Mutations in a minibinder against a DUF4296 protein

The target is the DUF4296 domain-containing protein of Avrilella dinanensis.

Target sequence: MKKFYFLYFPVILALAGCKNEESGNDEQHLQKQESVVQFKVHDSTIYKITQLPVPELRDSVNYVFLKNYKAFTGDYLRAMQKNDSQKIKALRAESEEWAEKNKVFVNKLNSEDLRKVDIFMQQLSEALSEVKQL

Starting binder sequence: DPLLEAVARRMYERIEHAVRTSGRPPTAEARAYLDRARRAIDRGEASKETLYAGLQALQAWLVLSEEELRQ

Co-folded model of the target and the binder:
């Protein structure tokens, strides 16, 4: 009982004022709205990401990478929006594979495609900035 | 390579902006990648590794931490 609880206290403190009612059904500020909808994820933001043009790149492998990077981002936002904890877990596990994919992409990226990738990443990050924590 | 350096700097700045406007702090992993990118940019040593750090930071920031998971 000495030190194993201190990491949980900040999270529990965020819930502490209202946790004494129903631990499984409290959706008010941490699970329903603020836990899963702690991030306000609008349909328009998800559509904006799914509609992002993937630039035609010199190397089709790099085009497929950007397409998949976009798809992963959109899938994750959908799972967050719908509070789909099983899908979130699956996508989180998938994200561990992205370290190698990101490395391969960067290593193969040629200078002719840099400007196109820059524009794509600008558009993606601008859309992601619309995802707010409430 | 001035183009690579400009792209790396812009990617870093855009991710930091998204973090600020979302109100969600970066995870420790995302912060580490952002700090790595920042240091390379500040030293004028931006490289493909800096772009890698940006891609990693964005995904690490997007993906919920273990504390945020409810399962």

Every structure and every verdict on binding here comes from prediction, not measurement.

1. The first mutant, P2->A with L62->Y, is a poorer predicted binder than the starting design, which remains the incumbent. In binder helix 3, L62 rests against target T73 and Y76, whereas the tyrosine meets target L128 instead. Position 2 makes no lasting contact, so a poor fit of the larger, more polar ring is the likelier cause.

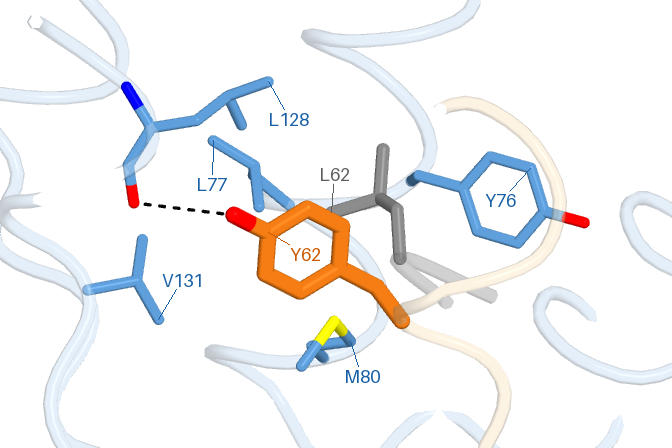
L62->Y near target Y76 and L128, with the old binder laid onto the new pose, the old side chain gray, the new one orange and target residues blue. The close-ups each come from a single predicted structure, whose polar contacts are dashed; some don't hold up in repeat predictions, and the text doesn't count them.

2. K48->N, G54->L and L55->F, all in helix 3, come out ahead in the prediction and are carried forward. L55 already touches target Y69, F105 and M121; phenylalanine keeps these and reaches F65, L66, V117 and F120, apparently filling a hydrophobic pocket more completely. N48 retains a hydrogen bond to the target backbone at N107, and L54 grazes target M121. The ring offers the clearest explanation, although no mutation is isolated.

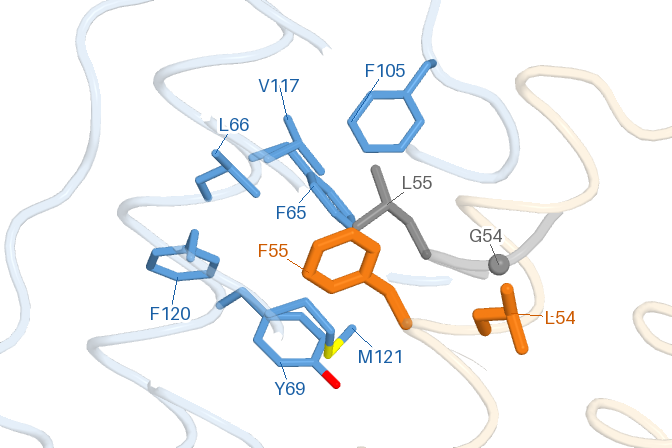
L55->F and G54->L among target F65, Y69, F105, F120 and M121.

3. With F55->Q and Q56->M, predicted binding is far weaker, and the incumbent stays. The mutant cannot be placed reliably on the target, so its contacts are unknown. Q56 only brushes target A99, whereas F55 fills the pocket, which suggests that trading the ring for a polar amide does most of the damage.

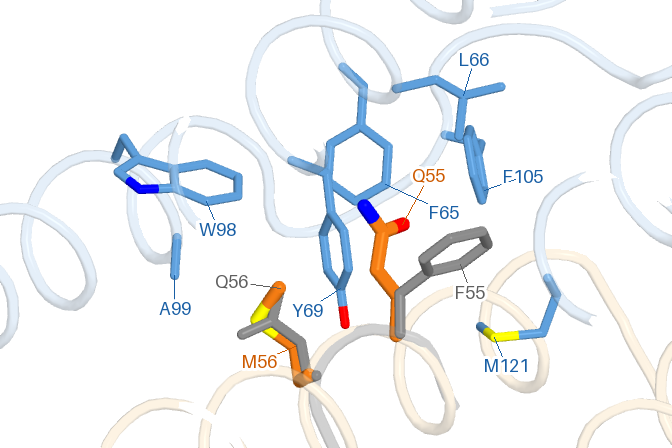
F55->Q and Q56->M laid onto the earlier pose, near target Y69, A99 and F105.

4. E68->W and R70->L, in helix 4, leave predicted binding about level and are not kept. Tryptophan lies against target V37, which the glutamate only skims, while leucine gives up faint contacts with target Q33 and S35. Extra packing on this target loop seems to offer little.

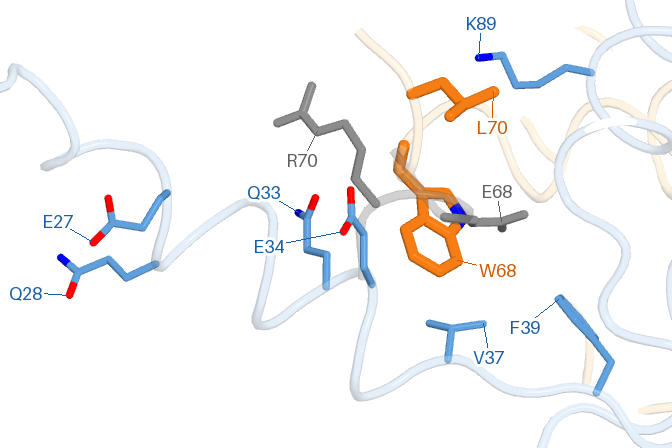
E68->W and R70->L near target Q33, V37 and F39.

5. The mutant carrying P25->K and F55->L is expected to be a weaker binder than the incumbent and is dropped. Loop position 25 has no stable target partner either way. Leucine still touches target Y69, F105 and M121 but no longer reaches F65, L66, V117 or F120. Because N48 and L54 remain, this reversal supports the inference that the pocket rewards the ring's size and shape as well as its hydrophobicity.

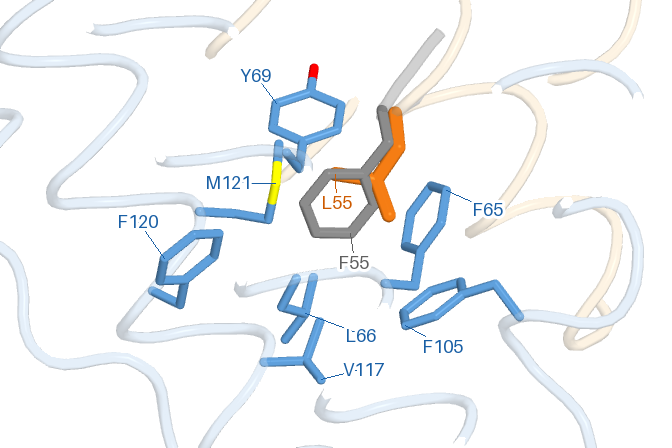
F55->L among target F65, L66, Y69, V117 and F120.

6. E29->V with E68->D makes little difference to the prediction, and the incumbent stands. Position 29, in helix 2, engages the target in neither form, and the shorter aspartate loses only a glancing contact with target V37. Binder L62 also slips off target T73 without evident cost.

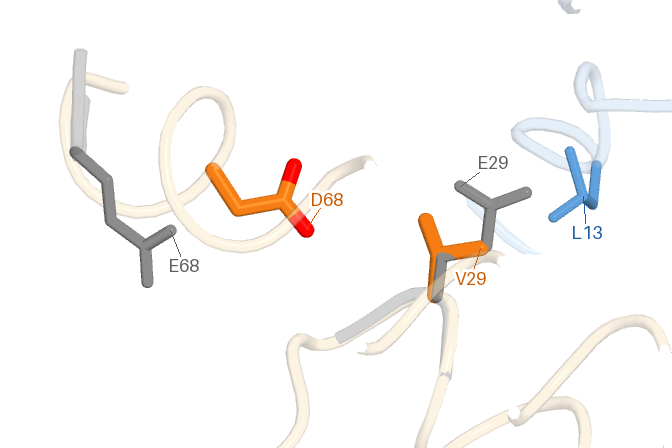
E68->D and E29->V, with target L13 drawn and the old binder laid onto the new pose.

7. P2->A and A18->V give a better predicted binder, which becomes the incumbent. In helix 1, A18 touches only target S129, while the branched valine spans S125, L128 and S129 along a target helix. Binder S22 gains a backbone hydrogen bond with target Q133, although binder L58 and W61 lose some packing. Since position 2 still has no partner, valine's broader coverage probably explains the gain.

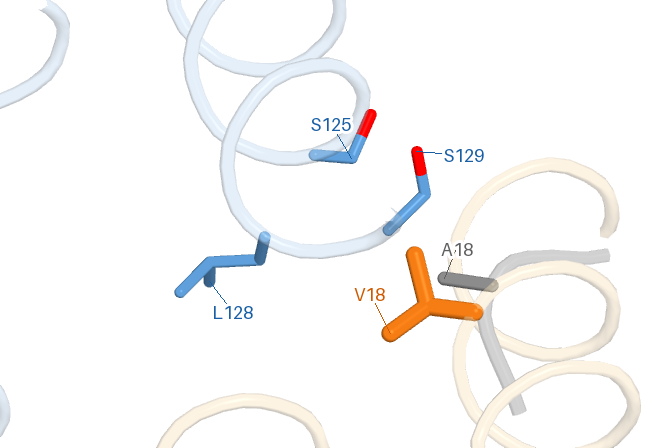
A18->V beside target S125, L128 and S129.

8. F55->Y with L62->F comes out behind in the prediction and is discarded. Tyrosine keeps the pocket contacts and adds hydrogen bonds to the target backbone at V117 and M121, while F62 adds target F72 and L128. These richer contacts do not explain the result. Burying a hydroxyl may be costly, or the extra bulk may disturb helix 1, where binder V18 loses target L128 and binder T21 loses its bond to target K132.

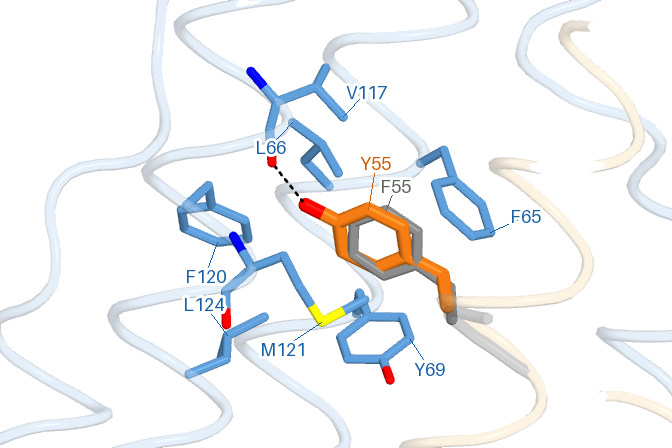
F55->Y among target Y69, V117, F120 and M121.

9. S22->V, W61->I and V63->N roughly tie with the incumbent in the prediction and are not adopted. V22 preserves the backbone bond with target Q133 and adds contact with target F39. I61 loses a faint touch on target L128, and N63, in the loop after helix 3, keeps target R92 but leaves F72 and Y76. Gains, including a salt bridge from binder E29 to target R92, may offset the losses.

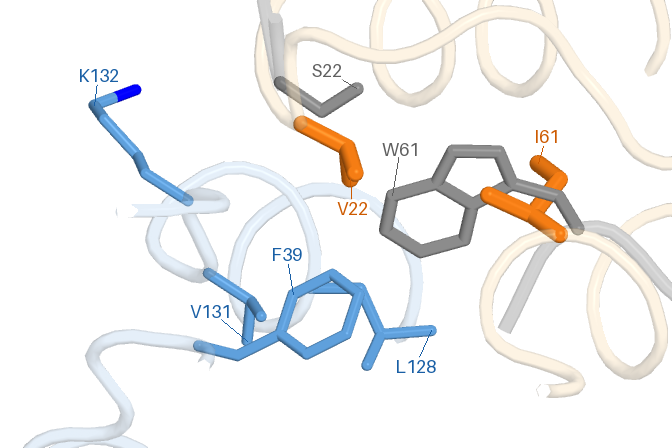
S22->V and W61->I near target F39, L128 and K132.

10. After T21->S and R31->Q, predicted binding is essentially unchanged, so neither is retained. Serine, near the end of helix 1, keeps the backbone hydrogen bond to target K132 and adds a bond to the backbone of target S129. Position 31 has no lasting contact. The threonine methyl group thus appears dispensable.

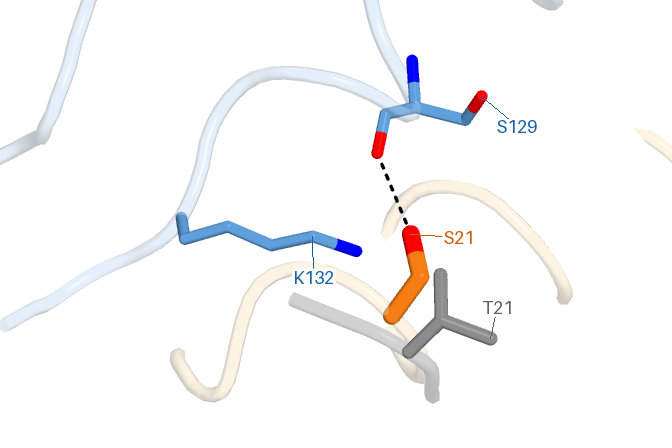
T21->S beside target S129 and K132.

11. E29->Q, Y33->L and Q71->D yield a comparable predicted binder, leaving the incumbent in place. The helix 2 positions, 29 and 33, have no steady partners before or after. The terminal aspartate loses the contact of Q71 with target V36, again suggesting that the binder's tail contributes little.

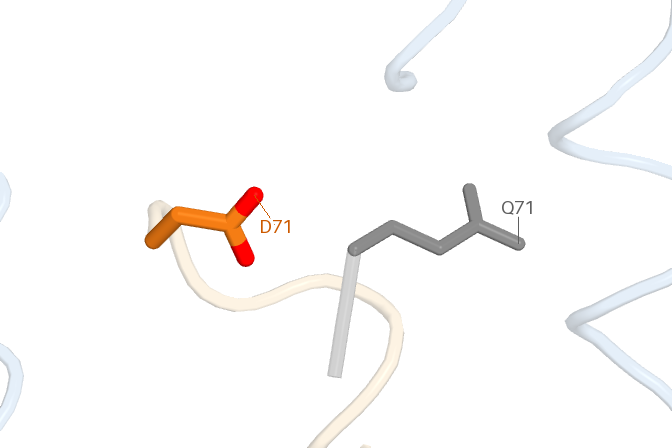
Q71->D, with the old binder laid onto the new pose and no target residue close enough to draw.

12. Combining T21->Y, G23->Y and Q71->K weakens predicted binding, and the mutant is set aside. Y23 leans on target Q133, but binder positions 21 and 22 lose their backbone bonds to target K132 and Q133, and binder V18 leaves target L128. K71 exchanges target V36 for light contact with E34 and S35. Bulky rings around the end of helix 1 plausibly prevent the close approach that backbone bonding needs.

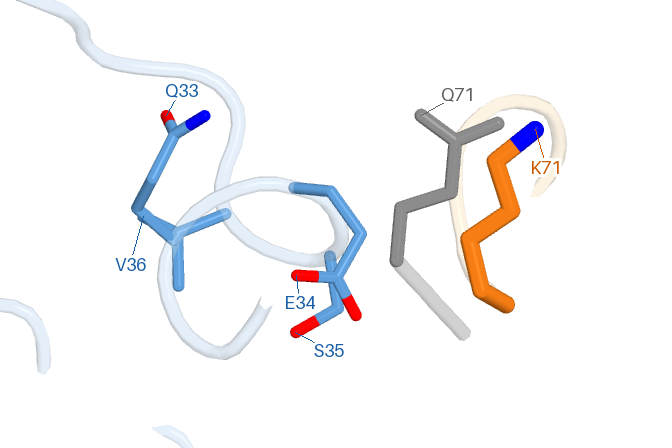
Q71->K near target E34, S35 and V36.

13. R14->Q, N48->L and V63->D fall far behind the incumbent in the prediction and are rejected. The binder shifts on the target. Q14 loses the salt bridge to target D118, L48 cannot reproduce the asparagine's hydrogen bonds to the target backbone at F105 and N107, and charged D63 largely withdraws from target F72, Y76 and R92. Any of these losses could contribute.

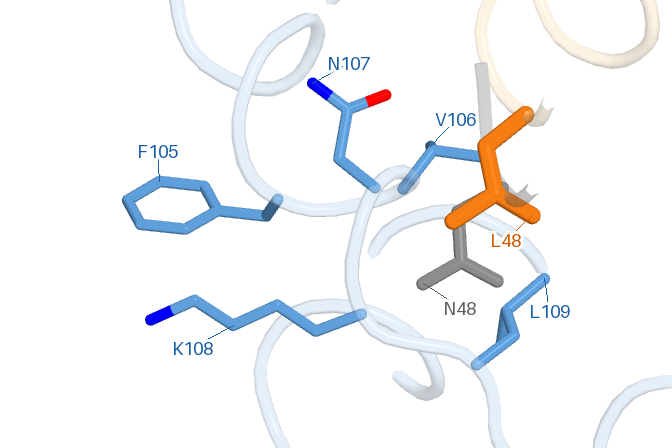
N48->L beside target F105, N107 and L109.

14. M11->Q with E29->Y is expected to be a far weaker binder, and the incumbent holds. No dependable arrangement of the complex emerges. In the incumbent, M11 of helix 1 lies against target M121, which also lines the pocket for binder F55. Position 29 has tolerated valine and glutamine, so a polar amide in this hydrophobic cluster is the main suspect, though the tyrosine is not excluded.

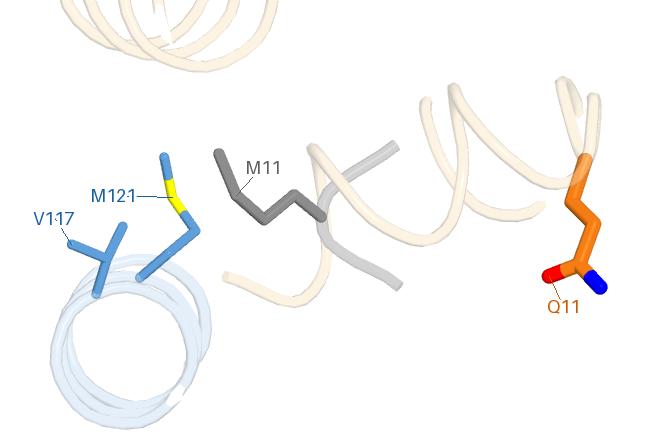
M11->Q laid onto the earlier pose, near target V117 and M121.

15. R14->Q with T21->S comes out about even in the prediction and is not carried forward. Glutamine still touches target Q122 but loses the hydrogen bond to it and the salt bridge to target D118. Serine bonds as it does in mutant 10. R14 therefore seems replaceable, which points to N48->L, V63->D or the combination of mutations as the trouble in mutant 13.

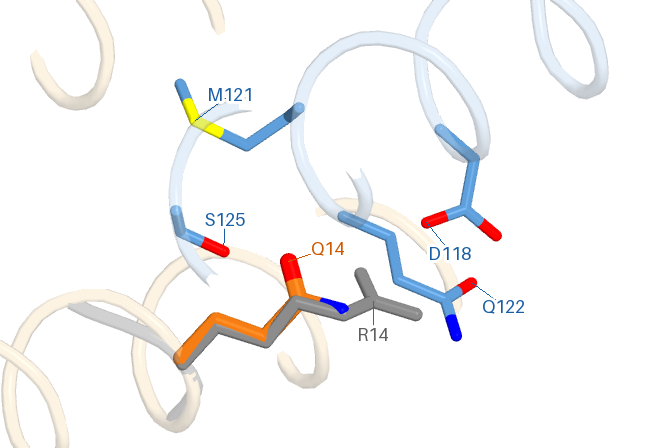
R14->Q near target D118 and Q122.

16. R10->Y and S22->Y, both in helix 1, produce a far poorer predicted binder, so the incumbent remains. The binder moves, and neither tyrosine finds a stable partner. Target D118 loses its salt bridges to both binder R10 and R14, and the backbone bonds to target K132 and Q133 disappear. Lost charge pairing, crowding at the helix end or both may be responsible.

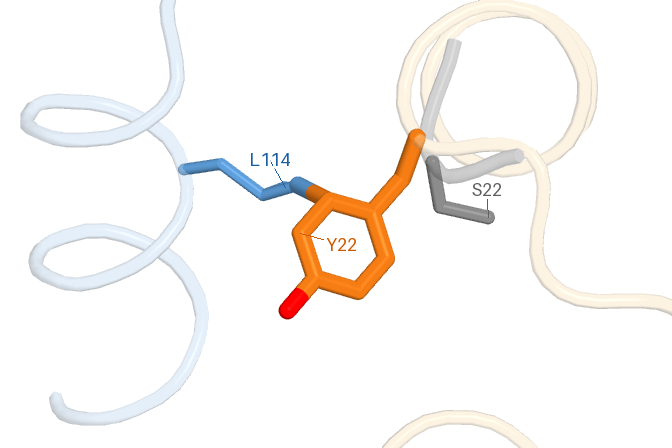
S22->Y, with target L114 drawn and the old binder laid onto the new pose.

The best design overall is mutant 7, which carries P2->A, A18->V, K48->N, G54->L and L55->F. Its predicted binding is far stronger than that of the starting design, and its interface is modelled with confidence.

Final binder sequence: DALLEAVARRMYERIEHVVRTSGRPPTAEARAYLDRARRAIDRGEASNETLYALFQALQAWLVLSEEELRQ

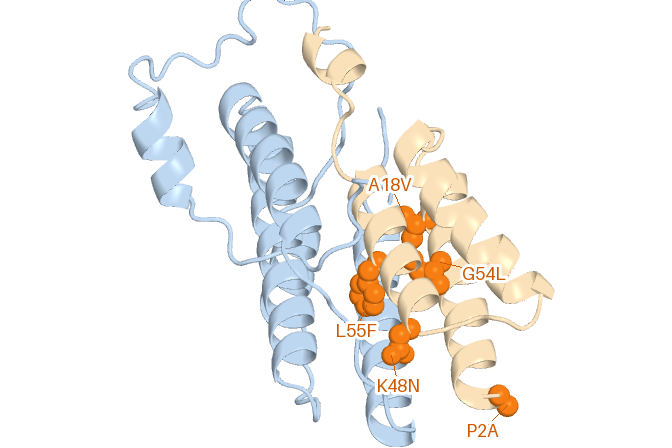
The final complex, with the target pale blue, the binder pale orange and side chains that differ from the start as orange spheres.

The predictions favor a binder that fills the hydrophobic pocket around target F65, Y69, F105, F120 and M121 with phenylalanine at position 55, supported by a nonpolar methionine at 11. They also favor valine at 18 against target S125, L128 and S129, and leucine at 62 against target T73 and Y76. Around this core, the preferred pattern is asparagine at 48 bonding to the target backbone, an arginine such as R10 paired with target D118, and compact residues at 21 and 22 that allow backbone bonds to target K132 and Q133.

Because every mutant combines mutations, the warnings are inferences: avoid smaller or more polar residues at 55, a polar residue at 11, leucine at 48 together with aspartate at 63, and aromatic rings at 21 to 23 or at 62. The mutations tried in helices 2 and 4 bring no evident predicted gain.